# A minibinder against quinol monooxygenase

A tryptophan on a strand of quinol monooxygenase marks the site considered here. Around it lie phenylalanines from the target's helices, a glycine-rich loop and several glutamates.

Target sequence: MYTVAVSFIVPADRRDEFVAAALEDGRRSTADEPGTRAFDLITDAEDPNRFYLYEAYDDEAAFDAHCEGEHFAKFFEAVGGWAEGPTWLLRGTRVADPATV

Starting binder sequence: MDKKIKKIAEALRNSDDEKLEKAVNAAKGAAQMSTNPDKVIKKGAEVIVEIALELIGKELDPKIAEKALRKLVEQGPGESFFDLLIEAAQ

Modelled complex:
Amino acid sequence: MYTVAVSFIVPADRRDEFVAAALEDGRRSTADEPGTRAFDLITDAEDPNRFYLYEAYDDEAAFDAHCEGEHFAKFFEAVGGWAEGPTWLLRGTRVADPATV
Amino acid sequence: MDKKIKKIAEALRNSDDEKLEKAVNAAKGAAQMSTNPDKVIKKGAEVIVEIALELIGKELDPKIAEKALRKLVEQGPGESFFDLLIEAAQ
């Protein structure tokens, strides 16, 4: 499974708007795109204006398909003018479940 | 050629068009996330050129748009896409 994580910093008065856009992207991408397996929106423990997207895809090609898709485009159309990021945190292949190591 | 691109860039900046702004934002985000940014930049530039033709009736060279968009992705916040169009023509 191909896994990615990025962070964004958003203006305090735009947090609800960012959350709505990110959750819509995640909801629609997981429903409409077969290769999109997980899409999590996470707030930073200390900075309420920092958010993380943690995402899982079947493979790198599935991630590229998501990045070329309409839900991805709509997300950045909505937030790209004022959200700072994306800042890459990780990209890689998920190792087997720890219970099987 | 610089003067033509400068006029196009200024006209696009002065349009203050929301659709163009959204297209630039979407292309930047896609290229920053993609494992194949060259493909995404080319596609994004084609969309931007199409919108520019709609807005001001002038053809923006797709290669100039690609170069400007690539620089926008590389240089981060604070850069103007329109300034980068002018720079890319030089």
């Amino acid at each position: 499974m191909y896994t990615v994580a990025v962070s964004f910093i958003v203006p305090a008065d735009r947090r609800d708007e960012f959350v709505a856009a990110a959750l819509e992207d995640g909801r629609r991408s997981t429903a409409d795109e077969p290769g999109t397996r997980a899409f999590d929106l996470i707030t930073d423990a200390e900075d309420p204006n920092r958010f993380y997207l943690y995402e899982a895809y079947d493979d790198e090609a599935a991630f590229d398909a998501h990045c070329e898709g309409e839900h991805f485009a709509k997300f950045f159309e909505a937030v790209g003018g004022w959200a700072e990021g994306p800042t890459w945190l990780l990209r890689g292949t998920r190792v087997a479940d720890p219970a099987t190591v | 050629m610089d003067k033509k691109i400068k006029k196009i860039a200024e006209a696009l900046r002065n349009s203050d068009d929301e659709k163009l702004e959204k297209a630039v934002n979407a292309a930047k985000g896609a290229a920053q996330m993609s494992t194949n940014p060259d493909k995404v930049i080319k596609k994004g530039a084609e969309v931007i050129v199409e919108i520019a033709l709609e807005l001001i009736g002038k053809e923006l060279d797709p290669k100039i748009a690609e170069k400007a968009l690539r620089k926008l992705v590389e240089q981060g916040p604070g850069e103007s896409f329109f300034d980068l169009l002018i720079e890319a023509a030089q």

All structures and binding changes come from a computer model's assessment of each variant, and none is measured.

The 90-residue binder meets the site mainly through its second helix, where every substitution lies unless another location is given. Binder M33 reaches into a hydrophobic pocket lined by target V6, F63, F72, F76, P86 and W88. Each round starts from the best design so far and is judged against it.

## Round 1

Q32->F replaces a glutamine that rests on target P86 and hydrogen-bonds through its backbone to W88. K39->T, in the third helix, replaces a lysine paired with target E68. Predicted engagement is comparable to that of the starting design, which stays in place. F32 lies against P86 and W88, while T39 makes no lasting contact. Added packing may offset the lost polar bonds.

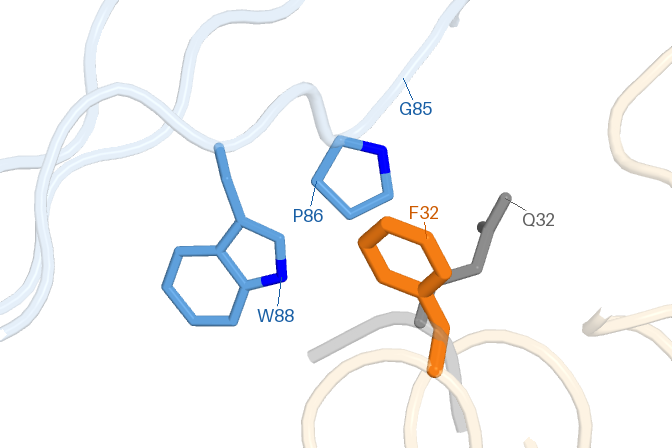
Binder Q32->F beside target G85, P86 and W88, with the old side chain gray, the new one orange and target residues blue. In every panel, a dashed line is a polar contact in that particular model; the description keeps to bonds found in a majority of the models.

## Round 2

N25->K and A30->I change residues that touch target G80 and F72, respectively. The pair is classed as reducing predicted affinity and is dropped. The model cannot place this binder reliably, so there are no contacts to explain the loss.

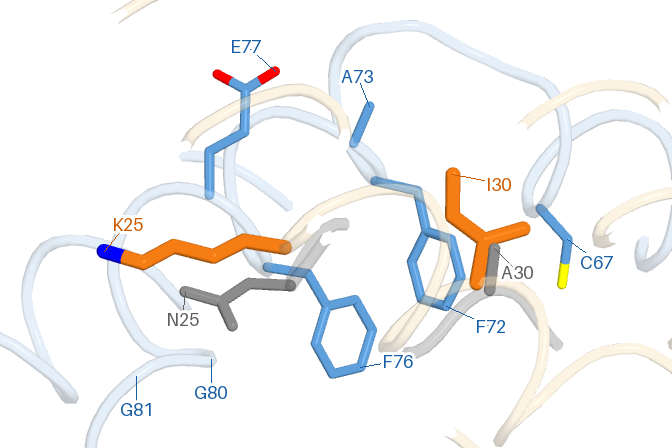
Binder A30->I and N25->K near target C67, F72, E77 and G80.

## Round 3

K22->R alters the lysine lying against target E77, and M33->L alters the methionine in the pocket. Predicted binding goes down, and the starting design stands. No dependable binding arrangement emerges. Branched leucine may fit less well than flexible methionine, but either substitution could be responsible.

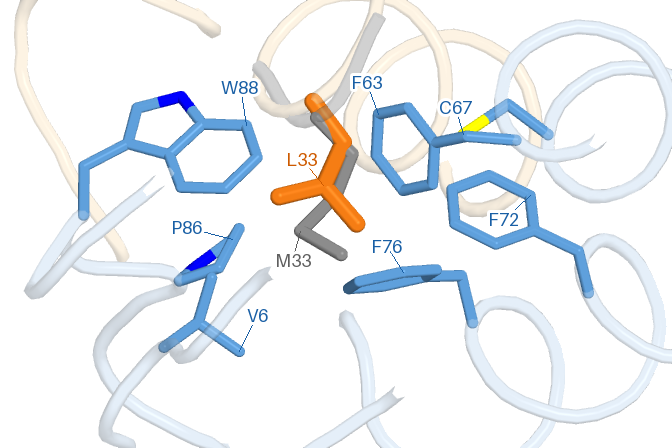
Binder M33->L among target V6, F63, F72, F76 and W88.

## Round 4

Under evaluation are A26->L, A30->R and Q32->V, at positions touching target A73, F72 and P86, respectively. The result is predicted to bind far more tightly and becomes the best design so far.

L26 spans target F72 and A73. R30 lies along E68 and F72 and hydrogen-bonds to the target backbone at C67 and E68. V32 preserves the glutamine's contacts, including the backbone bond to W88. Arginine plausibly suits this helix end, where carbonyls are free to accept hydrogen bonds, although the gain belongs to all three substitutions together.

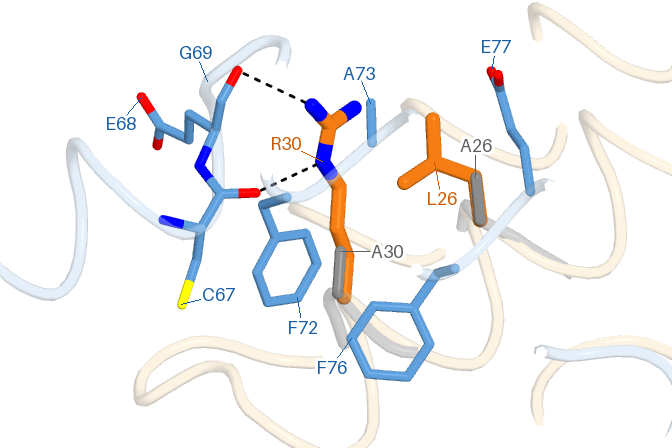
Binder A30->R and A26->L beside target C67, E68, F72 and A73.

## Round 5

K28->Y replaces a lysine with no regular partner, and T35->K replaces a loop threonine resting on target E60. The prediction flags an affinity gain, and both are carried forward. Y28 hydrogen-bonds to the backbone of target G85, and K35 forms a salt bridge with E60. Binder N25 also gains a bond to the backbone of target E77. Either new side chain could account for the improvement.

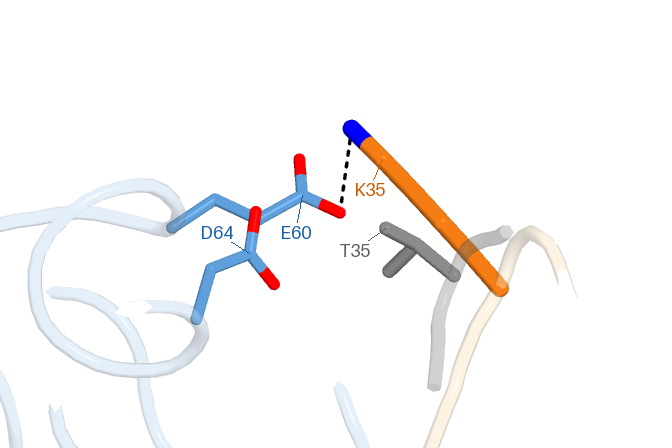
Binder T35->K beside target E60 and D64.

## Round 6

R30->H, M33->W and K35->Q change the arginine bonded to target C67 and E68, the pocket methionine and the partner of target E60. Modelled engagement is greatly reduced, and none is kept.

H30 retains the C67 bond but loses E68, and Q35 makes only a hydrogen bond to E60 in place of the salt bridge. W33 reaches as far as target F8, while binder V32 loses its bond to W88. Weaker polar pairing and a crowded pocket may both contribute.

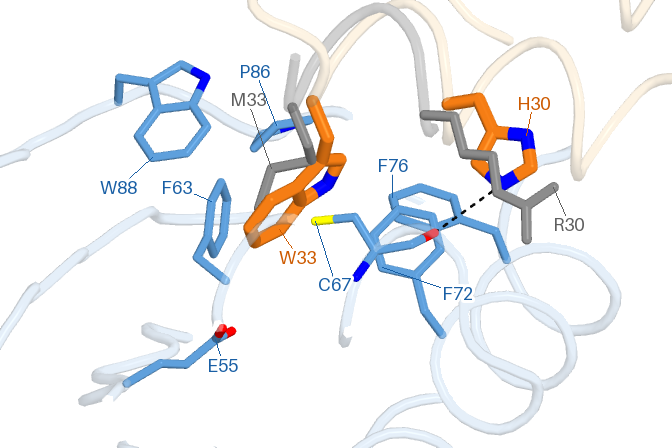
Binder M33->W and R30->H among target F63, C67, F72 and W88.

## Round 7

N25->H replaces the asparagine that touches target G80 and bonds to the E77 backbone, while K35->Y replaces the lysine paired with target E60. The model classes the variant as affinity-reducing, and it is set aside. H25 meets target G80 and G81, bonding to the latter's backbone, and Y35 rests on target E60 and R91. This packing may not repay the lost salt bridge.

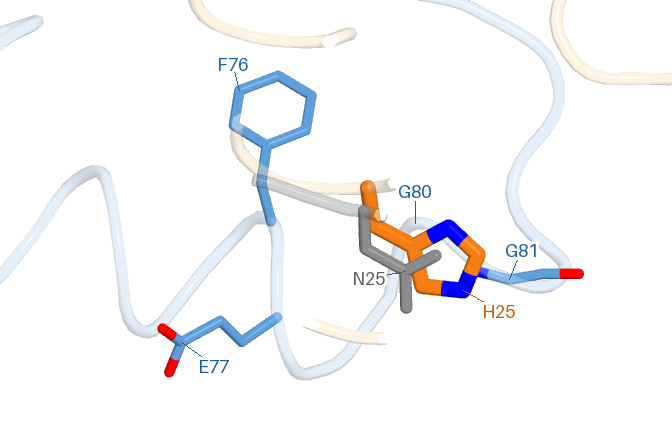
Binder N25->H near target E77, G80 and G81.

## Round 8

K22->T and N25->H change two residues in contact with target E77. Expected binding goes down sharply, so neither stays. T22 still touches E77, and H25 lies against target G80 and G81 without a hydrogen bond. Removing both a positive charge and a backbone bond near the glutamate is a plausible cause.

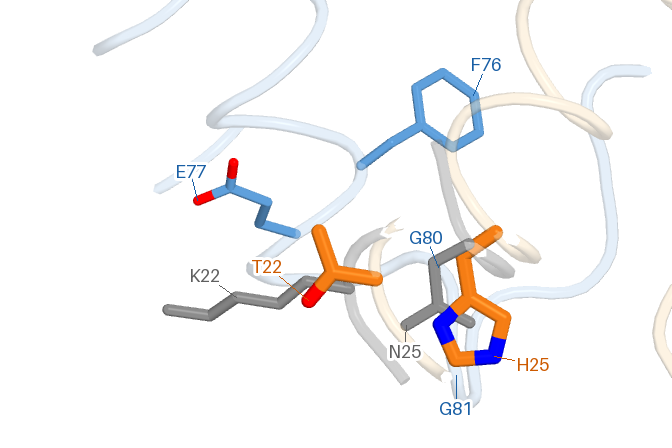
Binder N25->H and K22->T near target F76, E77, G80 and G81.

## Round 9

This variant combines G29->R, at a glycine that grazes target F72 and F76, with M33->V in the pocket and K35->H opposite target E60. It is predicted to be a much looser binder and is discarded.

R29 bonds to the target backbone at G80, A83 and G85, while binder Y28 loses its own G85 bond. V33 falls short of target V6 and F76, and H35 trades the salt bridge for hydrogen bonds to target Y2 and D64. The new bonds apparently cannot replace what is given up.

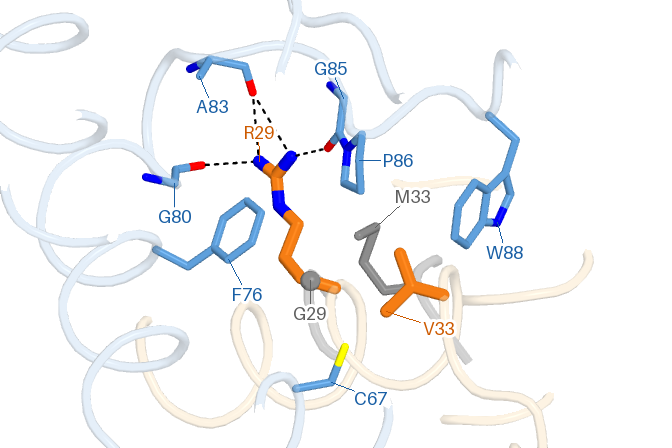
Binder M33->V and G29->R among target F76, G80, A83, G85 and W88.

## Round 10

K22->G removes the side chain lying on target E77, and Y28->F removes the hydroxyl from the residue bonded to target G85. The model flags an affinity loss, and the pair is dropped. Both new residues only skim the target. Phenylalanine cannot make tyrosine's hydrogen bond, and glycine tends to destabilize helices, so either could be costly.

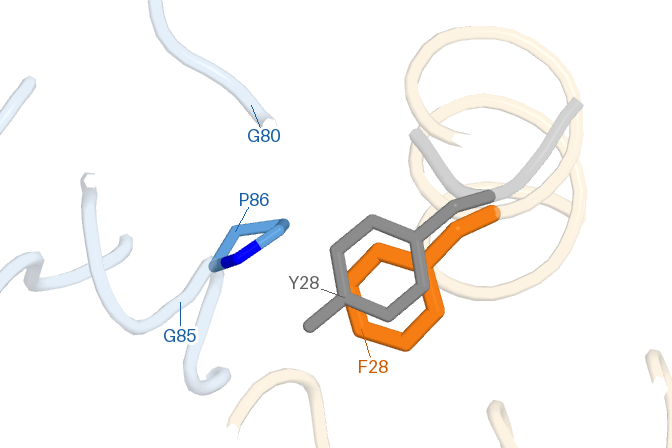
Binder Y28->F near target G80, G85 and P86.

## Round 11

G29->Y and M33->Y put aromatic rings in place of the glycine near target F72 and F76 and the pocket methionine. Computed engagement is reduced, and neither is retained. Y29 packs broadly and bonds to the backbone of target G80, while Y33 occupies the pocket but misses V6. Binder N25 and Y28 lose their hydrogen bonds, suggesting that the added bulk shifts the helix.

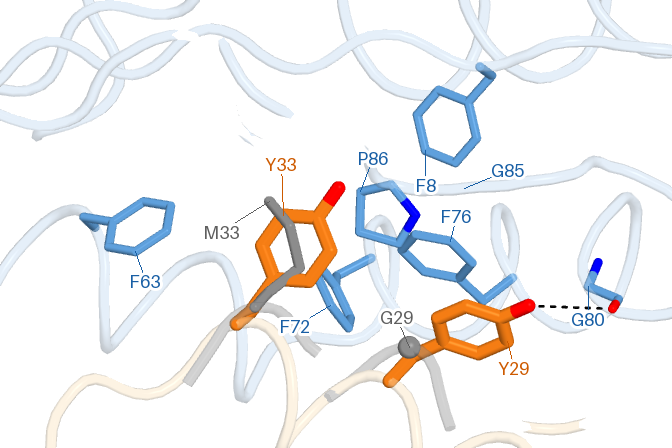
Binder M33->Y and G29->Y among target F63, F72, F76, G80 and P86.

## Round 12

V32->W enlarges the residue on target P86, and P77->K replaces a binder loop proline touching target G81. The pair is classed as strongly reducing predicted affinity and is set aside. W32 keeps the valine's contacts, and K77 bonds to the backbone of target G80, though binder N25 loses its hydrogen bond. These contacts hardly explain so large a fall; the loop may need proline's rigidity.

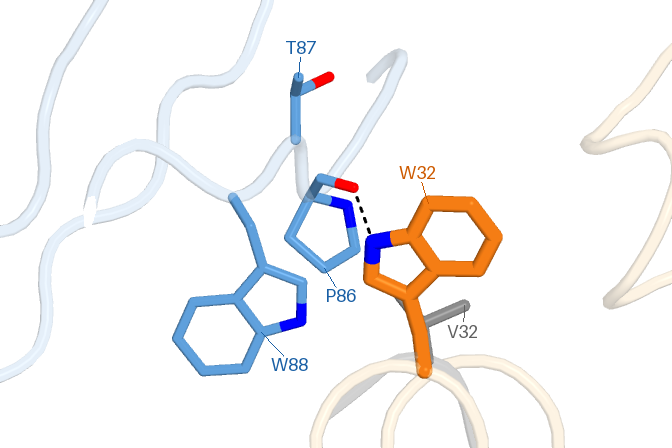
Binder V32->W beside target P86, T87 and W88.

## Round 13

L20->F, A27->L and the loop substitution G78->S all affect residues with no persistent target contact. Predicted binding stays about the same, and the best design so far is unchanged. The replacements also stay clear of the target, which probably explains why they are tolerated.

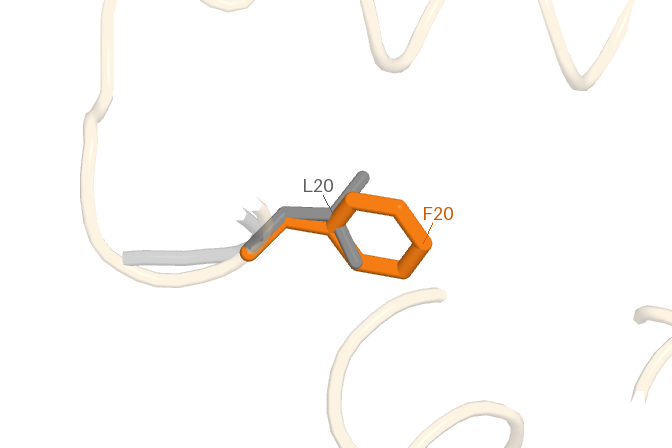
Binder L20->F, with no target residue near enough to be drawn.

## Round 14

Here M33->W changes the pocket residue and P77->I changes the loop's contact with target G81. The resulting binder is modelled as far looser and is not kept. W33 extends to target V4, E55 and C67, while I77 moves onto target W82, A83 and E84. Touching more residues need not mean a better fit, and pocket crowding or an altered loop could be responsible.

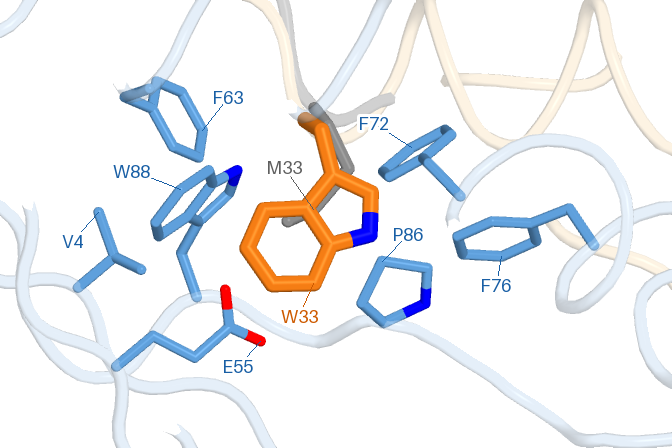
Binder M33->W among target V4, E55, F63, F72 and W88.

## Round 15

K22->R changes the lysine on target E77, and L26->I changes the leucine on target F72 and A73. The flag is for a predicted affinity loss, so both are dropped. R22 keeps E77, I26 shifts from F72 toward E77, and binder N25 loses its bond to the target backbone. These modest rearrangements offer no clear explanation.

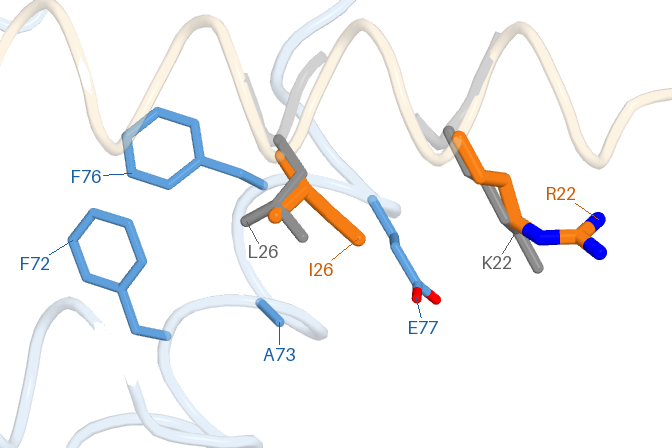
Binder L26->I and K22->R beside target F72, A73, F76 and E77.

## Round 16

N25->Y replaces the asparagine at target E77 and G80, and L26->V shortens the leucine on target F72 and A73. Predicted engagement improves, making this the best design so far.

Y25 lies on target G80 and G81, V26 touches A73 and E77, and binder R30 adds a bond to the backbone of target G69. Glycines leave a flat stretch of backbone that may suit a broad ring. However, H25 and I26 touch the same residues in less successful variants, so the contacts alone do not explain the gain.

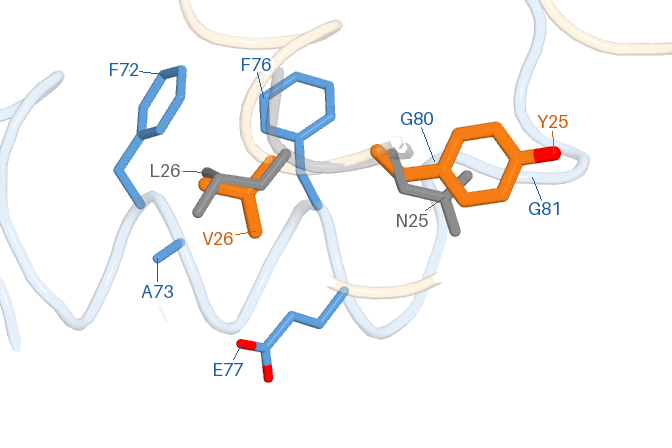
Binder N25->Y and L26->V beside target A73, E77, G80 and G81.

## Round 17

Y25->N removes the ring from target G80 and G81, and P77->G removes the loop proline from G81. The computed classification is affinity-reducing, and the variant is discarded. N25 touches only G80, and G77 has no regular partner. Leaving target G81 uncovered may matter, as may a floppier binder loop.

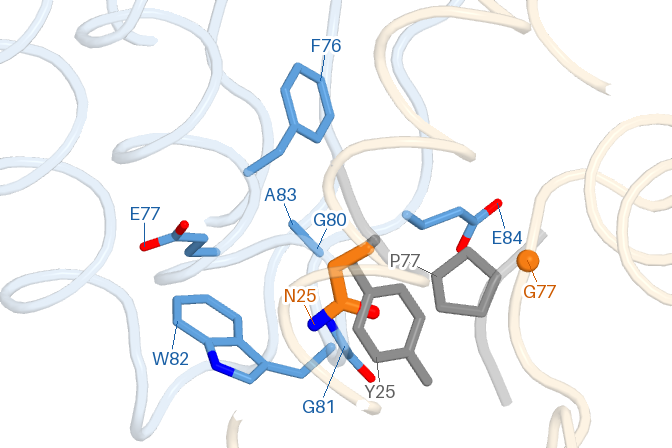
Binder Y25->N and P77->G near target G80, G81, W82 and E84.

## Round 18

Y28->A removes the side chain bonded to target G85, and K35->E reverses the charge facing target E60. Modelled binding goes down, and neither is kept. A28 loses contact, while E35 forms a salt bridge with target R91 but remains close to E60. Charge repulsion and the missing hydrogen bond probably outweigh the new pairing.

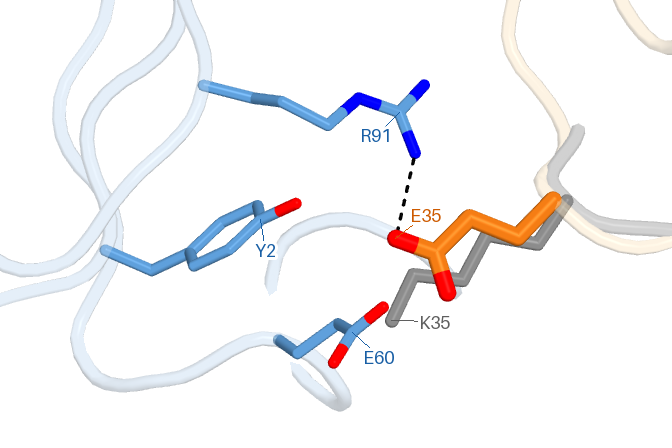
Binder K35->E beside target Y2, E60 and R91.

## Round 19

K22->T and V26->F change residues touching target E77 and, for the valine, A73. They come with G78->D at a loop position clear of the target. The binder is predicted to be far looser and is dropped. Its placement is too uncertain to interpret, though phenylalanine may be too bulky at position 26.

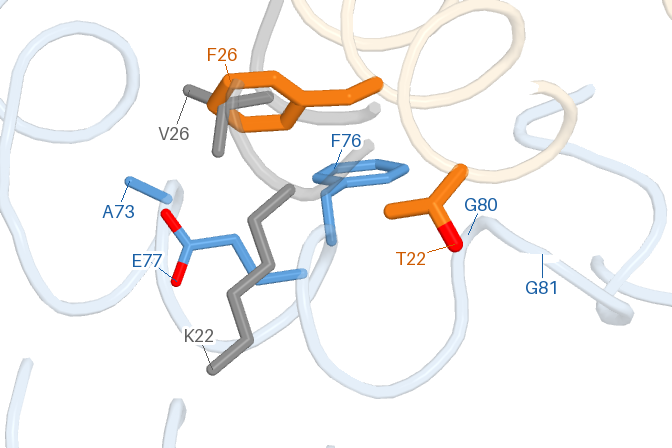
Binder V26->F and K22->T near target A73, F76 and E77.

## What this target asks of a binder

The best design overall comes from round 16. It carries N25->Y, A26->V, K28->Y, A30->R, Q32->V and T35->K, and is predicted to bind far better than the start, with a confidently modelled interface.

Final sequence: MDKKIKKIAEALRNSDDEKLEKAVYVAYGRAVMSKNPDKVIKKGAEVIVEIALELIGKELDPKIAEKALRKLVEQGPGESFFDLLIEAAQ

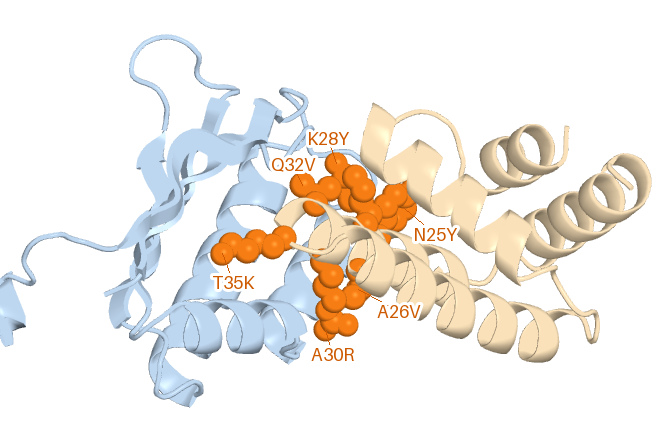
The whole final complex, with the target pale blue, the binder pale orange and side chains that differ from the start shown as orange spheres.

The predictions favor a flexible hydrophobic methionine at binder position 33, reaching target V6, F63, F72, P86 and W88. Modest aliphatic residues at 26 and 32 cover target A73 and P86, with glycine retained at 29.

Around this core, they favor side chains that recognize the target's backbone: arginine at 30 bonding to C67, E68 and G69, tyrosine at 28 bonding to G85, and tyrosine at 25 with proline at 77 covering the glycine-rich loop. Binder lysines at 22 and 35 complement target E77 and E60.

The predictions disfavor variants that replace binder M33, K22 or P77, put bulk at 29, or remove the positive charge at 35. Because every round combines substitutions, these preferences are inferred from patterns across variants. The recurring lesson is that a larger side chain can gain contacts while the interface as a whole fares worse.